# A helical minibinder against a DUF2808 domain-containing protein

A glutamate stands out at this site on a DUF2808 domain-containing protein from Nostocales, placing a negative charge in a loop with aromatic neighbours. Beside it lie hydrophobic strands and the target's C-terminal tail. A 67-residue minibinder meets this surface with two helices. The binding effects described here come from predictions based on structure, and none has been measured.

Target sequence: MKNISRLSKAVLALSFGLCLLPISKTYAANTDVTVPLSARTTYNQTNVSTATYYFTVAVPASATKPLQQVTLTQIQGGENIEFDAQQSSAFVGTSDRAGENLPVAIASNPNQDNTVTIQFAQPLPPGQTVTIALKPYRNPAYEGFYLFNVKAAPVDQSTEGQSLGVAGLQFYQNDF

Starting binder: NKQYKRFYPMMKDQLRYMQRRLRRLQRMYKDPKTSRKTKRKIRKKMRQVIRNIRIQRRNMRKLKRQL

Modelled complex:
Amino acid sequence: MKNISRLSKAVLALSFGLCLLPISKTYAANTDVTVPLSARTTYNQTNVSTATYYFTVAVPASATKPLQQVTLTQIQGGENIEFDAQQSSAFVGTSDRAGENLPVAIASNPNQDNTVTIQFAQPLPPGQTVTIALKPYRNPAYEGFYLFNVKAAPVDQSTEGQSLGVAGLQFYQNDF
Amino acid sequence: NKQYKRFYPMMKDQLRYMQRRLRRLQRMYKDPKTSRKTKRKIRKKMRQVIRNIRIQRRNMRKLKRQL
Repeated sequence: MKNISRLSKAVLALSFGLCLLPISKTYAANTDVTVPLSARTTYNQTNVSTATYYFTVAVPASATKPLQQVTLTQIQGGENIEFDAQQSSAFVGTSDRAGENLPVAIASNPNQDNTVTIQFAQPLPPGQTVTIALKPYRNPAYEGFYLFNVKAAPVDQSTEGQSLGVAGLQFYQNDF
Repeated sequence: NKQYKRFYPMMKDQLRYMQRRLRRLQRMYKDPKTSRKTKRKIRKKMRQVIRNIRIQRRNMRKLKRQL
């Protein structure tokens, strides 16, 4: 449907009093709105301390076990991004069409500084679209691409998980 | 991983952006009208951009080896 974007544009405008999406054709220019894995940030400037990163995933319809855990591992970037787990959350849907909050426990692995684990209170229905809203303490100081490997797994079986792919965030140093 | 293929062109585009910004900063630094205070800010920014370019090139090489 070529004109569903009318509603998406209205939702996008309501979602961002920050106006940091000045020419965010990012959503409208991204013709693959059903990408199983995507990421975006509310601020793409380096050193910003008020950003939220939305990681949107589609739960595989073919999963043979109930998936209840998502792990994000940073695999590239100019520095490791640290997340405030207490300020981070998850919900059904996408950042521009957010549904119900999903109860989660979010933790960093102490032995893997670049890994964040999101434990859902209930198994995720196959085919469900969910968004994990991670709040960094600060955007990185170095511009460039920051890549995350995303894996979903059953509870207590993180080694039995399934890769959902790689998500990327891009940061820019603006004018001085 | 085959999914890295989608990021390499975007990383290359951002590298070109960083290089253009470096050239712009170099022109501003050489401008006789630029004050000493502003030249210090520009030099600091140029060092950071040069570091970012080096990091991006290294990460692009790592990603290309996986293709």

Each variant is made from, and compared with, the best design so far, called the baseline. All substitutions are in the binder.

## R21A and Q48D

Together, R21A and Q48D are predicted to be severely damaging. In the baseline, R21 on helix 1 forms a salt bridge with target E143, and both it and Q48 on helix 2 hydrogen-bond to target Q173. Alanine cannot supply these bonds, and aspartate has less reach than glutamine. The variant has no reliable modelled placement, so these explanations are inferences.

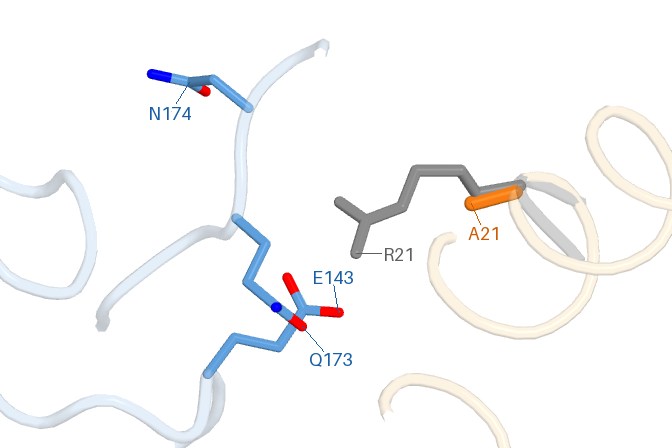
R21A is overlaid on the baseline pose, with the old side chain gray, the new one orange, and target E143, Q173 and N174 blue. Here and below, any dashes link polar atoms that lie close in one sampled model; some don't hold up in repeat predictions, and the text doesn't count them.

## F7W and M18D

Severe damage is also predicted for F7W with M18D, both on helix 1. F7 lies across target F145, L147 and V166 to G168, while M18 rests against target E143. Tryptophan may be too bulky, or aspartate may repel the glutamate, but the modelled complex is too uncertain to tell.

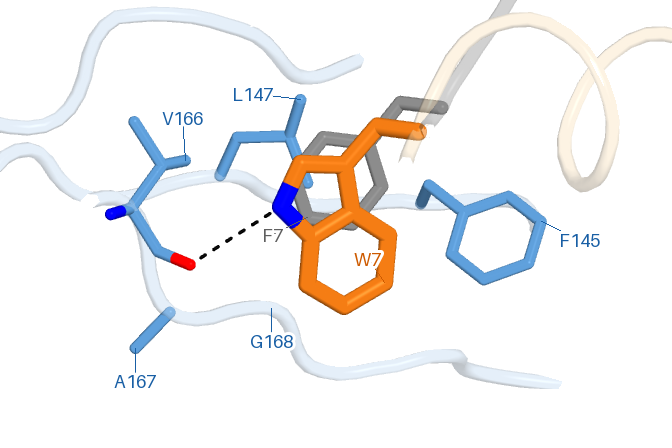
F7W is shown with target F145, L147, V166, A167 and G168.

## N52F and K62T

The helix 2 pair N52F and K62T is predicted to be highly damaging. N52 fits against target Y142 and E143 and hydrogen-bonds to Q173, whereas K62 only grazes target Q76. Replacing a small amide with a large nonpolar ring seems the likelier cause, though no dependable pose emerges.

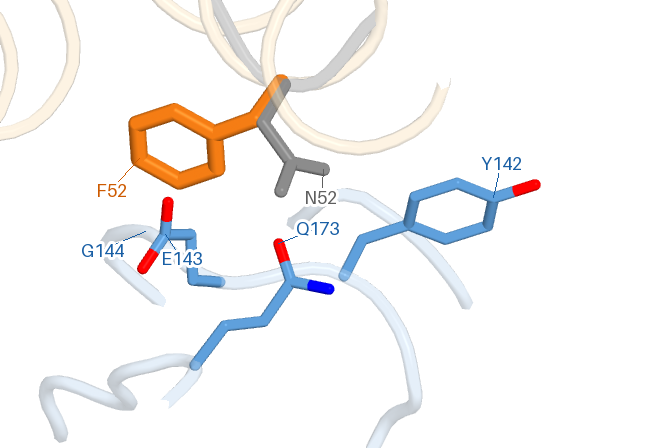
N52F is placed on the baseline pose beside target Y142, E143, G144 and Q173.

## Y4F and N52D

Combining Y4F with N52D is expected to be very damaging, and leaves the binder's position unresolved. Y4, on helix 1 against target I75, L147 and V166, loses only its hydroxyl. N52D preserves size but removes a hydrogen-bond donor and would put a negative charge beside target E143, a plausible source of repulsion.

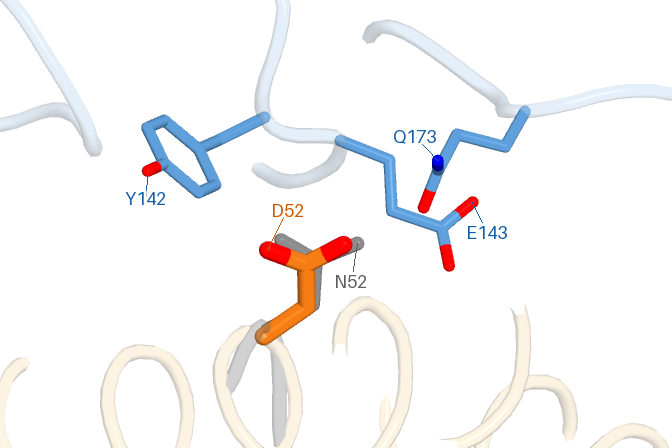
N52D is superimposed on the baseline pose near target Y142, E143 and Q173.

## Q14R and R21P

The prediction for Q14R with R21P is severe damage. Q14, on helix 1, hydrogen-bonds to target Q170 and the backbone of F171, in a space that may not suit a long arginine. Proline removes the R21 salt bridge and could distort the helix. No credible complex is available to check either idea.

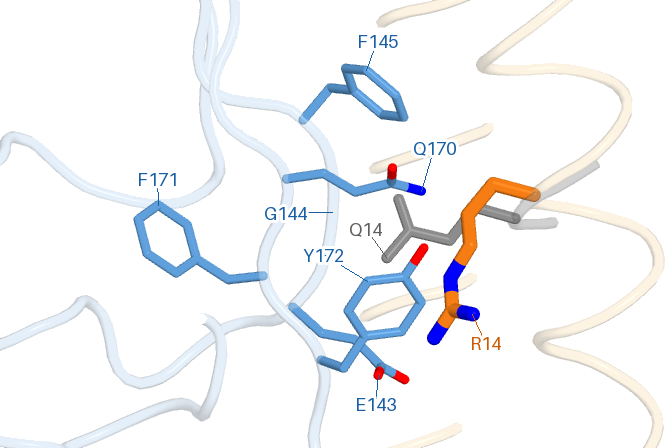
Q14R is overlaid on the baseline pose between target E143 to F145 and Q170 to Y172.

## R21Y, M28W and Q48S

R21Y, M28W and Q48S are jointly predicted to be strongly damaging, with no settled binding geometry. Tyrosine lacks the charge that pairs with target E143, serine may fall short of target Q173, and tryptophan enlarges a helix 1 residue facing target F176. Any of these could contribute. The starting design remains the baseline.

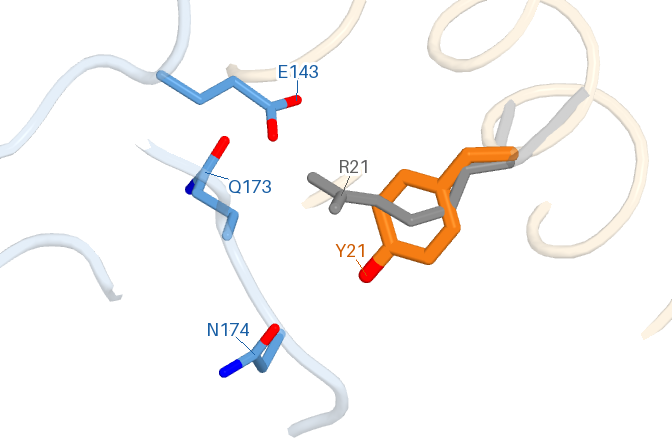
R21Y is set on the baseline pose with target E143, Q173 and N174.

## L25R and I55V

L25R with I55V is predicted to be advantageous, and both enter the baseline. On helix 1, position 25 trades nonpolar contact with target F176 for a salt bridge to D175. On helix 2, I55 sat against target G78, while the smaller valine only brushes G77 and G78.

Elsewhere, binder M28 and I42 leave target F176, binder R21 meets target D175, and binder R51 and Q56 gain hydrogen bonds to the target backbone. Charge pairing with the tail may outweigh the lost packing, although neither substitution is tested alone.

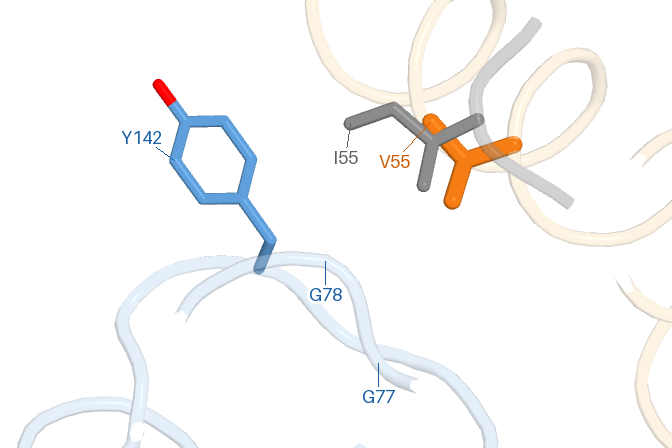
I55V appears beside target G77, G78 and Y142.

## M10R and Q14H

An advantage is predicted for M10R with Q14H, and this helix 1 pair is carried forward. R10 keeps methionine's contact with target F145. H14 gives up the bond to the target's F171 backbone, but keeps one to Q170, adds one to E143 and touches G144, F145 and Y172. A compact ring with two polar nitrogens plausibly suits this mixed surface. The joint gain comes despite losing the recent hydrogen bonds from binder R51 and Q56.

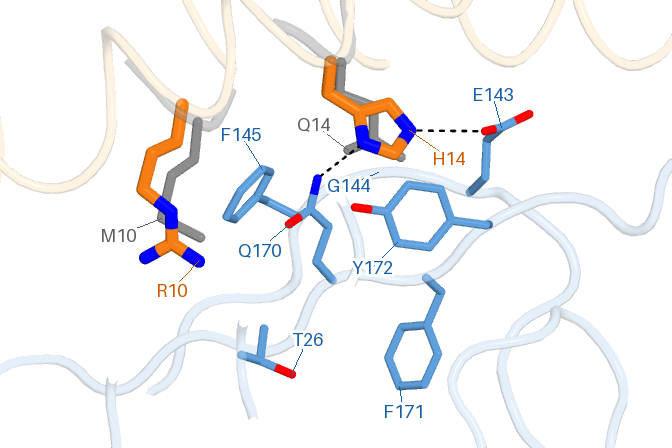
Q14H and M10R are shown with target residues including E143, F145, Q170 and Y172.

## F7Y and N59V

F7Y with N59V is predicted to be damaging. Y7 retains the ring's contacts and adds a hydrogen bond to the backbone of target G168. On helix 2, V59 touches target Q76 and G77, but the bond from the binder's backbone to Q76 disappears. That loss, perhaps reflecting valine's branched shape, may outweigh anything tyrosine adds.

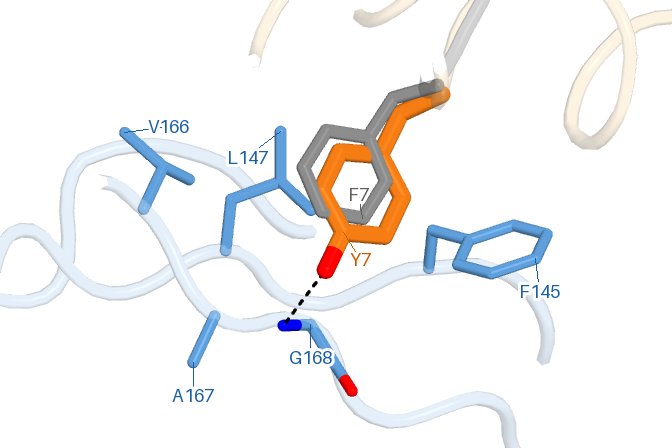
F7Y is seen against target F145, L147 and V166 to G168.

## Y17L, T34W and L63I

Heavy damage is predicted from Y17L, T34W and L63I. On helix 1, leucine still meets target Y172, though without an aromatic ring. Loop position 34 makes no lasting target contact in either form, and I63 on helix 2 sits more firmly against target Q76. Losing the aromatic pairing may matter, but the contacts do not explain so large an effect.

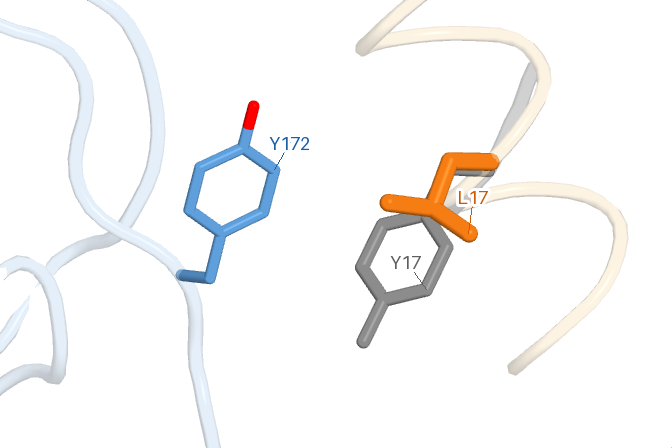
Y17L is shown at target Y172, with the old binder overlaid on the new pose.

## K45V and V55A

These helix 2 substitutions, K45V and V55A, are computed to be damaging. V45 keeps contact with target F176, and A55 meets target Y142 where valine skimmed G78. The binder shifts, and its N59 no longer nestles against target Q76. Removing a positive charge near the acidic tail is one possible cost.

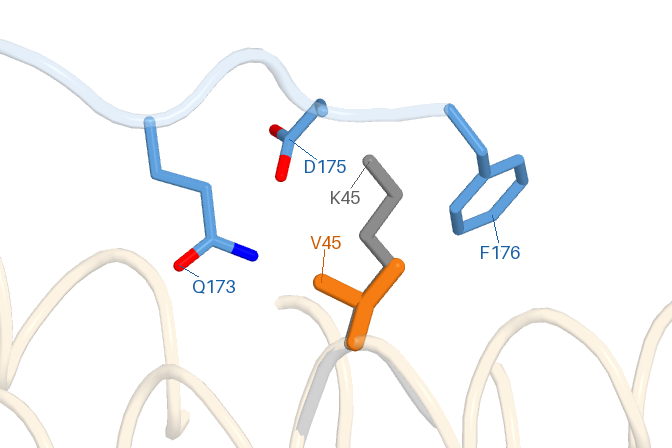
K45V appears with target Q173, D175 and F176, the old binder superimposed on the new pose.

## R10N and R25P

R10N with R25P is predicted to be severely damaging. N10 still touches target F145, but P25 exchanges the salt bridge to target D175 for contact with F176, and the binder moves. The lost charge pair and a proline within helix 1 are likely liabilities, although R10N may contribute.

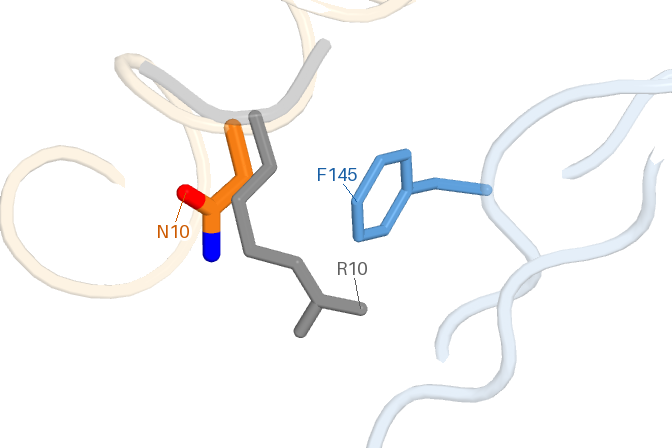
R10N is drawn beside target F145, with the old binder placed on the new pose.

## Y17Q, Q48A and K62R

The combination of Y17Q, Q48A and K62R is expected to be damaging. Q17 scarcely reaches target Y172, and A48 scarcely reaches target Q173, where the original side chains made firm contact. R62 stays peripheral, grazing target I75 and Q76. Looser packing along the tail could explain the decline.

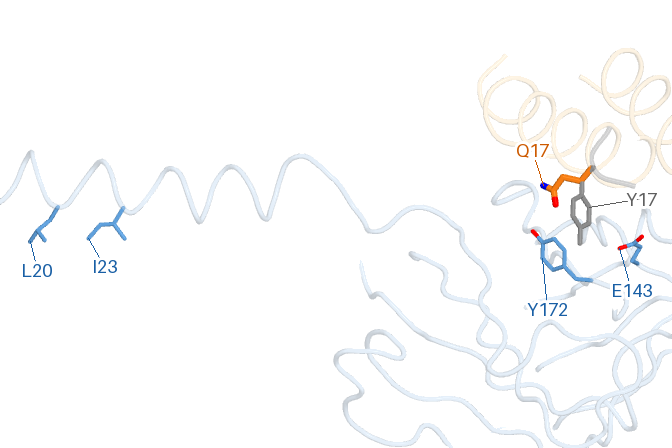
Y17Q is shown with target residues including E143 and Y172.

## Y17V, K33S and N59S

For Y17V, K33S and N59S, the predicted damage is large. V17 loses steady contact with target Y172, and S59 loses the backbone hydrogen bond to target Q76, which it now only skims. Loop position 33 remains off the interface. New contacts from binder Q3 and Y4 apparently cannot offset losses on both helices.

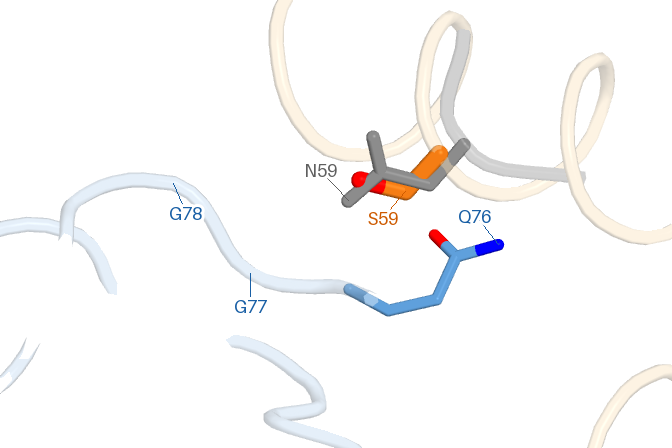
N59S appears next to target Q76, G77 and G78.

## F7Y, P9G and Q56H

F7Y, P9G and Q56H are predicted to be advantageous, and all three join the baseline. Y7 again covers the hydrophobic strands and bonds to the backbone of target G168. Position 9 has no steady target contact, but removing proline may let helix 1 settle differently: binder Q3 and Y4 gain contacts with target V166, while binder R6 loses its bond there. H56 on helix 2, like glutamine, touches the target only lightly.

F7Y occurs in both a damaging and an advantageous variant, so its extra hydrogen bond does not decide the outcome alone.

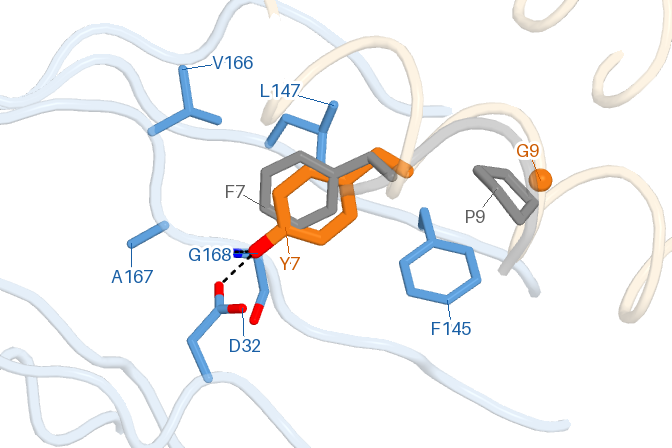
F7Y and P9G are shown with target residues including F145, L147, V166 and G168.

## K5R and Q48E

K5R with Q48E is predicted to be tolerated, an essentially neutral change that is not carried forward. Position 5 on helix 1 stays off the interface, and E48 preserves the hydrogen bond to target Q173. Reach and hydrogen bonding may therefore matter more than charge at position 48.

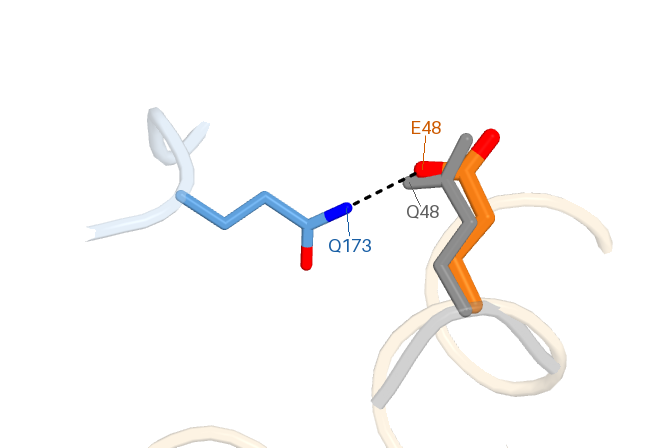
Q48E is drawn with target Q173.

## The final design

The best design carries F7Y, P9G, M10R, Q14H, L25R, I55V and Q56H. It is predicted to be far better than the start, and its interface is modelled with confidence.

Final binder: NKQYKRYYGRMKDHLRYMQRRLRRRQRMYKDPKTSRKTKRKIRKKMRQVIRNIRVHRRNMRKLKRQL

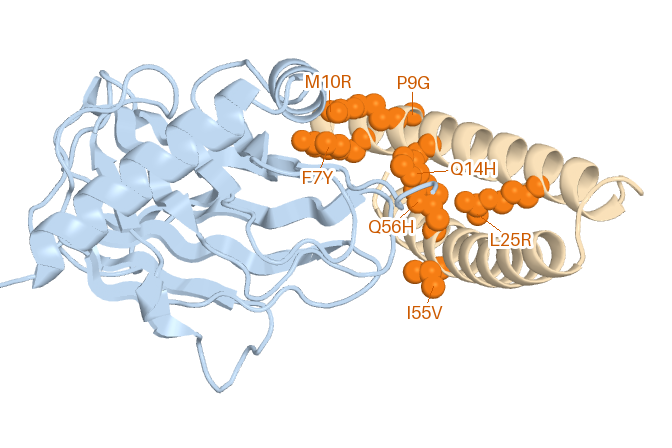
The whole final complex shows the target in pale blue, the binder in pale orange and the substituted side chains as orange spheres.

## What this target wants from a binder

The predictions favor aromatic side chains at binder positions 4 and 7 over the target's hydrophobic strands, and tyrosine at 17 against target Y172. Around target E143 and D175 they favor positive charges and hydrogen-bond donors: arginines at binder positions 21 and 25, histidine at 14 and asparagine at 52. On helix 2, they also favor lysine at 45 by the tail, glutamine or glutamate at 48 reaching target Q173, and asparagine at 59 beside target Q76.

They disfavor aspartate next to target E143, new prolines in helix 1, a bulky ring at binder position 52, and smaller side chains at 17 or 48. Because every variant combines substitutions, each of these preferences remains an inference.